Shaping a minibinder for a carboxymuconolactone decarboxylase-like protein

A lone tryptophan marks a mostly helical site on our target, a carboxymuconolactone decarboxylase-like domain-containing protein. It shares that site with phenylalanines, small alanines and glycines, and charges of both signs. Facing it is a helical minibinder of 92 residues. The structures and binding effects here are all model predictions, and experiments might tell a different story.

The target: MTARLDYAAQSPELFKKLGVYSHAAHTASIEGAIIDLVNIRASQLNGCGFCLDMHVKEATLRGERPLRLHHLAAWRESTLFSPRERACLAWTEVLTQLPAQGVPDELYARVRGPLSDQEMVDLTHAVMAINAWNRANVAFRTTPGTLDTAFGLDKAGLA

The starting binder: MTYEEVIEEFREVARELRDKAGGKYDDFFDDFDKFLDRLYDGDDDALDDFMDKLEKAEELNDPLFLLFFIAFLRYFRLLIELRKERKKKKEQ

Structure prediction before any mutation:
């Protein structure tokens, strides 16, 4: 569990550009509570402990129901997610674990139902952004929770 | 938290980072304080104006400054969400 390079310190301009893109993607047309679910689910799938720790704390501060977070890894079997949330989660999963043959037409059609054209595109950027963060933090083994004070996340009371 | 409470919490985080910087980035932090004053006064353009400045600011590439950038991402998201809620209530 030894952290690797501090990638933000080594290339701060690239870190800043990713941050600005990520902010834009996560404040577009998809509501913040769903963005929390997207970020957590992608982080679970990519095994990113830093991002998972951060986004669970953010969701908690927003007032997210803990049982929904516990159900998230098995959301298909849960009754706690709306059709809109289920569409966003399905899209998150298929883009995070992108099949070699691409996205099946039937899956695309199902996800399209609850989302406007703009929302579909904005959601895609939101999934891309969290996947970029996941990849960086997994590659460089960023320690979960180390930035809690700077983010105000210690106020979630989960440590 | 209210919009104003988020602004004041963000100001406190920035003040702590400014103190750690020892005067190195005083011009940037002066601009940031003016940005927060505009937000507190209800200037809807302030968020967009500061984002433009942030995208152009080379001082945020300094490793000592990255904690502020990280905190900025969180607080700015909260402010954007609260601004959207205020606009929805006005359109009812």
């Amino acid at each position: 569990m030894t952290a690797r390079l501090d990638y933000a310190a080594q290339s701060p301009e690239l870190f800043k550009k990713l941050g600005v893109y990520s902010h834009a993607a996560h404040t577009a047309s998809i509501e913040g509570a769903i963005i929390d679910l997207v970020n957590i689910r992608a982080s679970q799938l990519n095994g990113c402990g830093f991002c998972l720790d951060m986004h669970v704390k953010e969701a908690t501060l927003r007032g997210e129901r803990p049982l929904r977070l516990h159900h998230l890894a098995a959301w298909r079997e849960s009754t706690l997610f709306s059709p809109r949330e289920r569409a966003c989660l399905a899209w998150t999963e298929v883009l995070t674990q992108l099949p070699a043959q691409g996205v099946p037409d039937e899956l695309y059609a199902r996800v399209r139902g609850p989302l406007s054209d703009q929302e579909m595109v904005d959601l895609t950027h939101a999934v891309m952004a969290i996947n970029a963060w996941n990849r960086a933090n997994v590659a460089f083994r960023t320690t979960p929770g180390t930035l809690d004070t700077a983010f105000g996340l210690d106020k979630a009371g989960l440590a | 938290m209210t919009y104003e409470e988020v602004i004041e919490e963000f100001r406190e985080v920035a003040r702590e980072l400014r103190d750690k910087a020892g005067g190195k980035y005083d011009d940037f932090f002066d601009d940031f304080d003016k940005f927060l004053d505009r937000l507190y006064d209800g200037d809807d353009d302030a968020l967009d104006d500061f984002m433009d400045k942030l995208e152009k600011a080379e001082e945020l590439n300094d490793p000592l400054f990255l904690l502020f950038f990280i905190a900025f991402l969180r607080y700015f998201r909260l402010l954007i969400e609260l601004r959207k809620e205020r606009k929805k209530k006005k359109e009812q």

The binder meets the target mainly through its fourth helix. Its L66, F69 and I70 lie against target F15, while R77, E81 and K84, farther along, reach more polar ground. Each step makes one or more swaps in the binder, starting from the best design so far, and is judged against that design.

Q: Hypothetically, would E81->Q make this binder worse or better at binding the target?

A: Worse, by prediction. The binder's E81, on helix 4, forms a salt bridge with target R62. Glutamine has nearly the same shape but no charge, and the variant cannot be placed reliably on the target. That suggests the charge matters, and E81 stays.

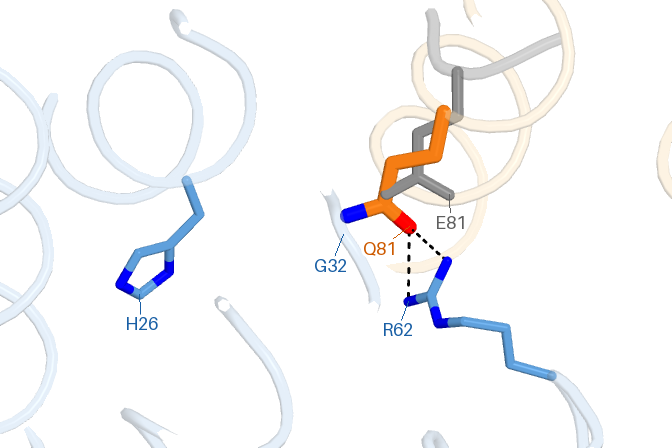
E81->Q, with the old side chain in gray, the new one in orange, and target H26, G32 and R62 in blue. Each close-up shows one of several predicted models, with close polar atoms joined by dashes; the text follows the consensus of the predictions, so the two can differ.

Q: Is binding impaired by Y75->W together with K84->R?

A: Not at all; predicted binding is enhanced. On helix 4, Y75 only grazes target G152, whereas the larger tryptophan rests against target F151 and hydrogen bonds to the backbone of A150. Arginine at 84 keeps lysine's hydrogen bonds to the target backbone at T27 and A28. Elsewhere, binder V13 and A71 gain contacts and E55 loses a backbone hydrogen bond. Neither swap is tested alone, so they share the credit, and both carry forward.

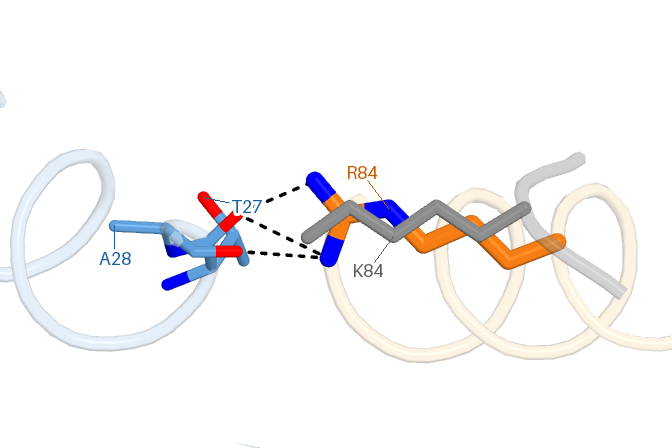
K84->R beside target T27 and A28.

Q: Does R77->L make this a better binder?

A: No, a far worse one in the model. From helix 4, R77 touches target T27, hydrogen bonds to the backbone of G32, and forms salt bridges with D36 and E58. Leucine can supply none of those polar interactions, and no convincing complex emerges. This patch probably suits a purely greasy side chain poorly.

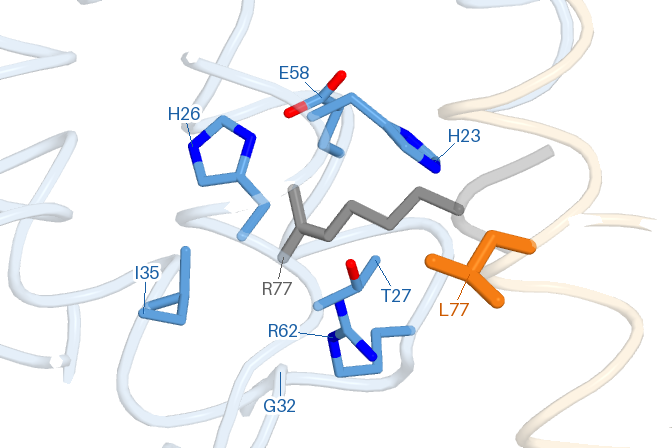
R77->L among target T27, G32, E58 and R62.

Q: Is the variant with A71->M, R74->Y, R77->W and E81->Q worse at binding than the best design so far?

A: Yes, it is predicted to be much worse. Before these helix 4 swaps, binder A71 sits against target A150 and F151, while binder R74, R77 and E81 all form salt bridges. Afterward, the binder's position is uncertain. Added bulk and lost charge are both plausible causes, but the blame cannot be divided.

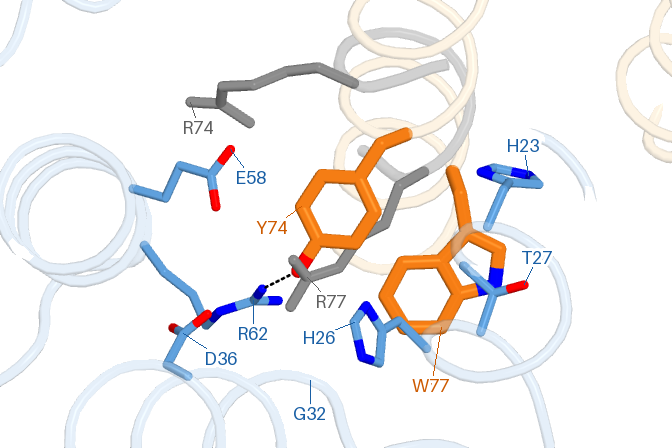
R77->W and R74->Y near target T27, D36, E58 and R62.

Q: Is this binder improved by E81->Y?

A: It appears not; computed binding worsens sharply. A large, neutral ring replaces the carboxylate that pairs with target R62, and the model finds no dependable way to seat the binder. As with glutamine, the missing negative charge is a likely cause.

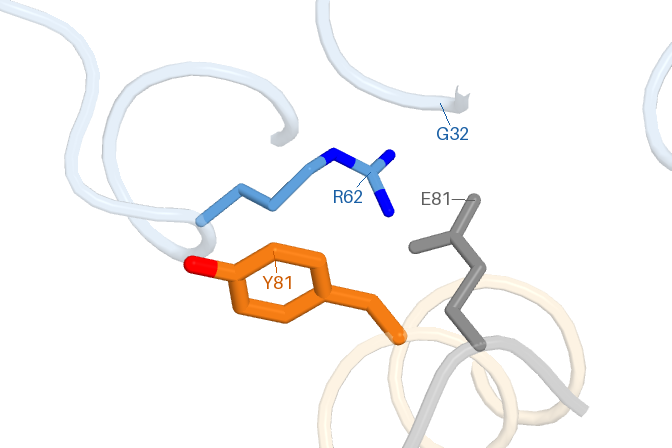
E81->Y with target G32 and R62.

Q: Do L60->M, N61->T, L66->W and L73->R cost us anything in binding?

A: Yes, a great deal of predicted binding is lost. In the loop before helix 4, binder L60 brushes target K16 and binder N61 meets target P12. On the helix, L66 nestles among target A8, P12, F15 and K16, and L73 covers target G19 and H23. Tryptophan may crowd the first spot and arginine may bury a charge in the second, but there is no trustworthy structure to settle it.

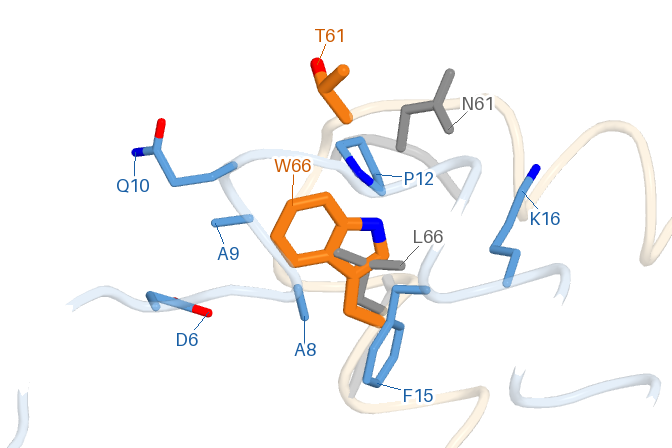
L66->W and N61->T, laid onto the earlier design's pose, near target A8, P12, F15 and K16.

Q: Would R77->I make binding worse or better?

A: Far worse, the model predicts. Like leucine, isoleucine cannot replace arginine's salt bridges to target D36 and E58, and again no clear binding arrangement appears. The repeat strengthens the inference that binder position 77 needs a polar tip.

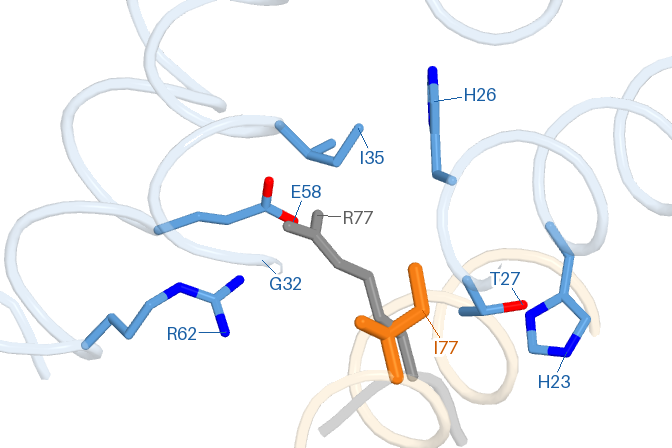
R77->I among target T27, G32, E58 and R62.

Q: Is binding impaired by F10->L, M51->I, R74->H and R77->K?

A: No, modelled binding is enhanced. At binder position 74, histidine trades a salt bridge with target E58 for a hydrogen bond and close packing, and keeps the hold on target F151. K77 still touches target T27 and remains near the like charge of R62, but gives up arginine's salt bridges and hydrogen bond. I51, on helix 3, meets target H23 as methionine does, and position 10, on helix 1, has no lasting target contact either way.

All four swaps carry forward, with none singled out. Evidently the salt bridges at 77 are dispensable in this combination, where the side chain stays long and positive.

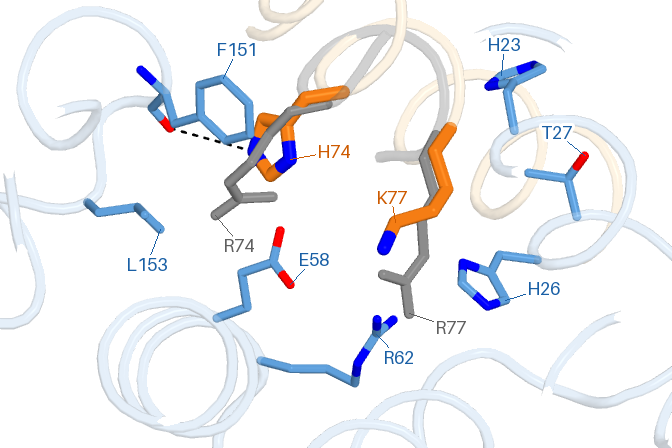
R77->K and R74->H with target T27, E58, R62 and F151.

Q: Does F69->Y make this a better binder?

A: No, it is expected to be a much worse one. On helix 4, F69 leans on target K16. Tyrosine keeps that contact and adds hydrogen bonds to the target backbone at K16 and V20, so the contacts do not explain the drop. Perhaps stripping water from the hydroxyl costs more than those bonds repay.

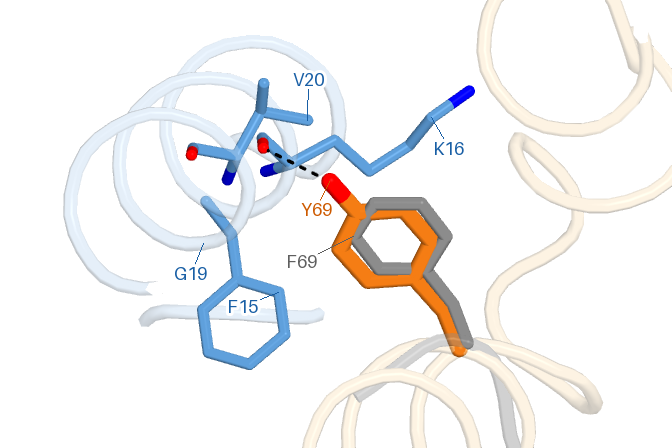
F69->Y facing target F15, K16, G19 and V20.

Q: Is the E55->D variant worse at binding than the best design so far?

A: Yes, it is worse in the prediction. E55 reaches from binder helix 3 to target V20. Aspartate has the same charge but is one carbon shorter, and it makes no stable contact, which points to reach as the problem. Binder N61 also loses its hydrogen bond to target K16.

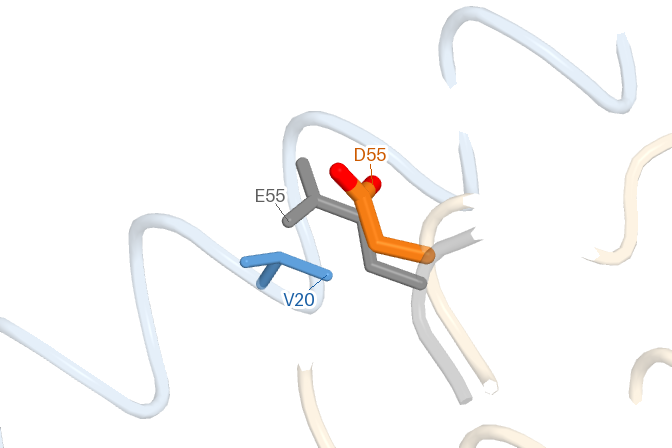
E55->D beside target V20.

Q: Is this binder improved by L54->W, E55->R, L60->V and I80->F?

A: It appears not; predicted binding falls steeply. Beforehand, binder L54 on helix 3 and L60 in the loop only skim target K16, E55 meets target V20, and I80 on helix 4 meets target T27. The swaps add bulky rings and reverse a charge, and the complex becomes too uncertain to show which does the harm.

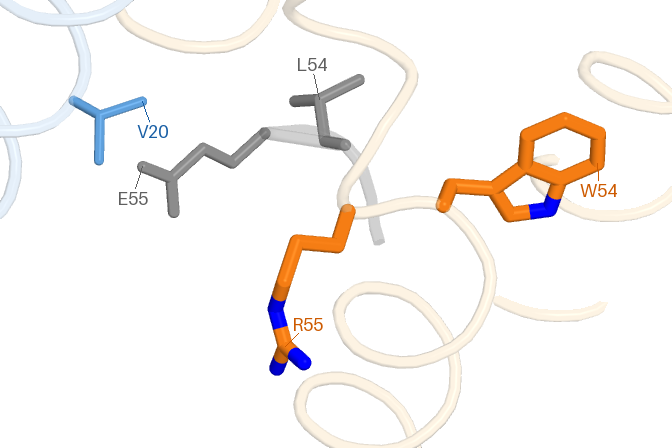
E55->R and L54->W, laid onto the earlier design's pose, with target V20.

Q: Do L54->I and F69->W cost us anything?

A: Yes, the computed loss of binding is large. Binder position 54 still hardly reaches target K16, while W69 lies against both K16 and V20 of the target. Again the contacts offer no clear reason. Given the tyrosine result, position 69 may dislike a larger, more polar ring, though the swap at 54 could contribute.

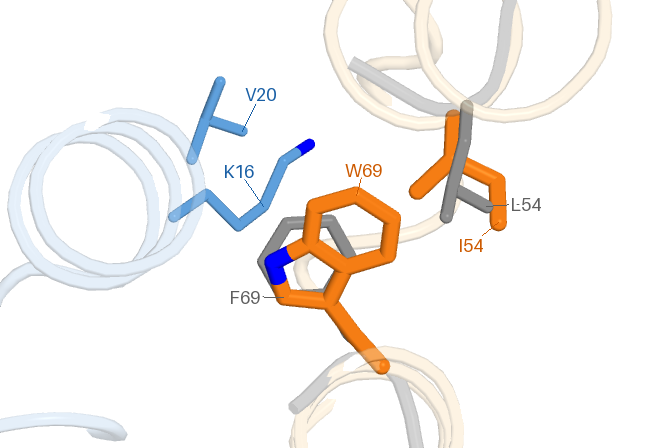
F69->W and L54->I near target K16 and V20.

Q: Hypothetically, would L60->V, F69->K, L73->I and I80->A make binding worse or better?

A: Much worse, as modelled. Besides trimming the loop residue, these swaps alter helix 4 where F69 meets target K16, L73 meets target G19 and H23, and I80 meets target T27. The binder no longer has a well-defined placement. A lysine facing a target lysine and poorer hydrophobic packing are both reasonable suspects.

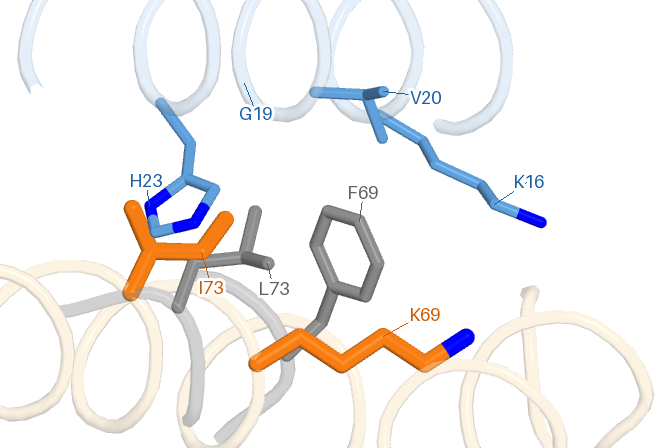
L73->I and F69->K with target K16, G19, V20 and H23.

Q: Is binding impaired by R84->I?

A: Yes, predicted binding is impaired. R84, late in helix 4, hydrogen bonds to the target backbone at T27 and A28. Isoleucine's side chain cannot donate such bonds and finds no steady partner. Since lysine also makes them, a long hydrogen bond donor seems to be what fits.

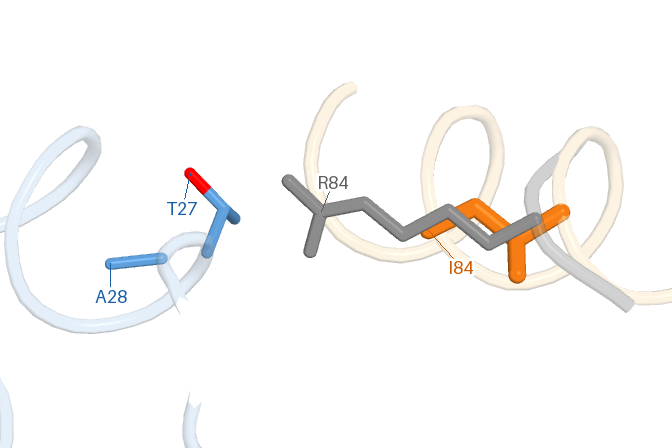
R84->I beside target T27 and A28.

Q: Does F65->M make this a better binder?

A: Yes, the model says it does. Neither residue at this helix 4 position keeps in touch with the target, so the effect is presumably indirect. Binder F69 and F76 gain packing against target V20 and H23 respectively, while binder L67 leaves target L147. Flexible methionine may let the helix settle differently, and the swap is kept.

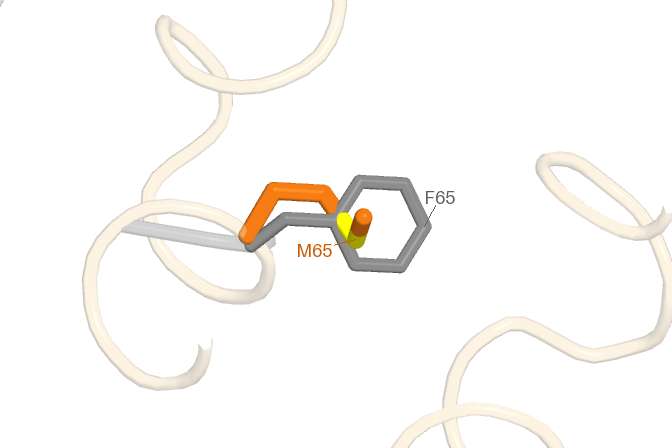
F65->M, with no target residue close enough to be drawn.

Q: With M65 in place, is the E55->D variant worse at binding than the best design so far?

A: Yes, it is again predicted to be worse. Binder E55 now has a salt bridge to target K17 and a backbone hydrogen bond to K16, as well as its contact with V20. Aspartate holds none of them, supporting the idea that charge helps here only with enough length behind it.

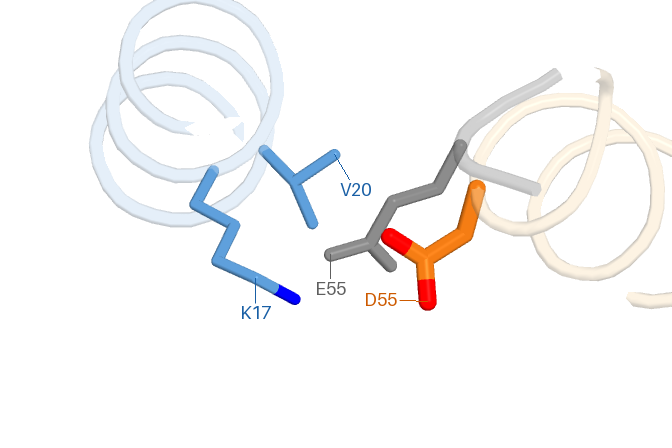
E55->D with target K17 and V20.

Q: Is this binder improved by E81->S?

A: It appears not; modelled binding worsens greatly. Serine still hydrogen bonds to target R62, but the salt bridge is gone, as is the one between binder E55 and target K17. Neutral replacements of very different sizes have now all lost ground at 81, making charge the simplest explanation.

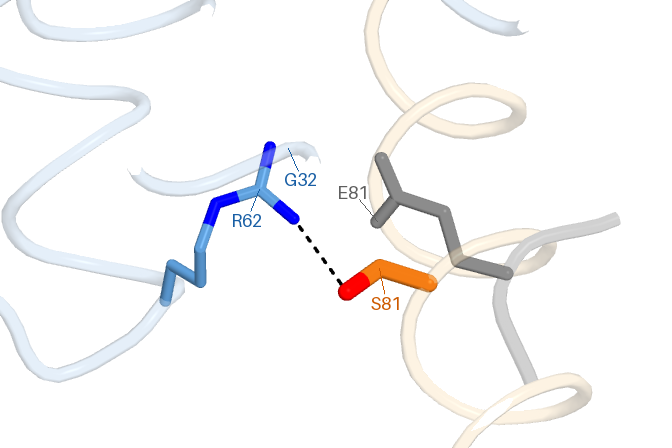
E81->S near target G32 and R62.

Q: Does L60->M cost us anything in binding?

A: No, it gains binding in the prediction. From the binder's loop, leucine only brushes target P12 and K16, whereas methionine settles against K16. Its longer, unbranched chain probably suits the lysine's hydrocarbon stem. Neighboring binder residues A57 and N61 lose some contacts, yet the swap comes out ahead and is kept. It also appears in step 6, showing how a losing group can hide a useful change.

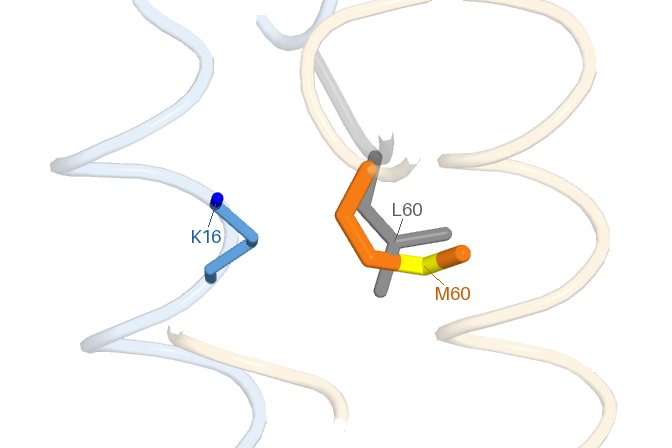
L60->M beside target K16.

The best design overall carries F10->L, M51->I, L60->M, F65->M, R74->H, Y75->W, R77->K and K84->R. It is predicted to bind far better than the start, with a confidently modelled interface.

Its sequence: MTYEEVIEELREVARELRDKAGGKYDDFFDDFDKFLDRLYDGDDDALDDFIDKLEKAEEMNDPLMLLFFIAFLHWFKLLIELRRERKKKKEQ

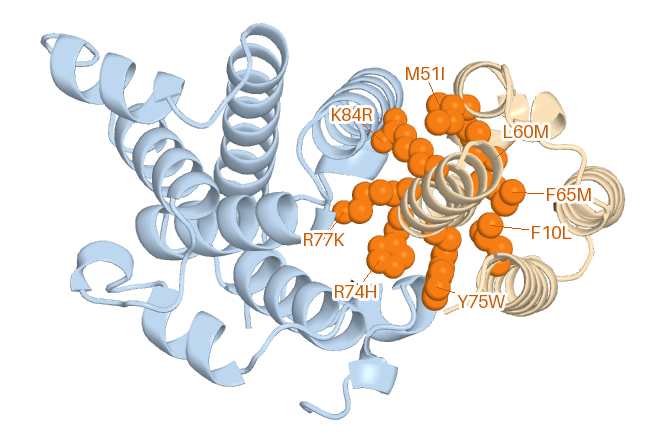
The final complex, with the target in pale blue, the binder in pale orange, and side chains that differ from the start as orange spheres.

For this target, the predictions favor a helix with a hydrophobic face. Binder L66, F69, I70 and L73 cover the surface around target F15, K16, G19 and W133, while binder A71, H74 and W75 gather around target F151. Phenylalanine is preferred over tyrosine at 69, and methionine helps both at 60, against target K16, and indirectly at 65.

Around that face, they favor charged side chains with reach: glutamate at 81 for target R62, glutamate at 55 for target K17 and V20, lysine or arginine at 77, and a long donor such as arginine at 84 for the target backbone at T27 and A28. They argue against neutralizing 81, shortening 55, putting greasy residues at 77 or 84, and, less certainly, crowding the hydrophobic face with extra bulk or charge.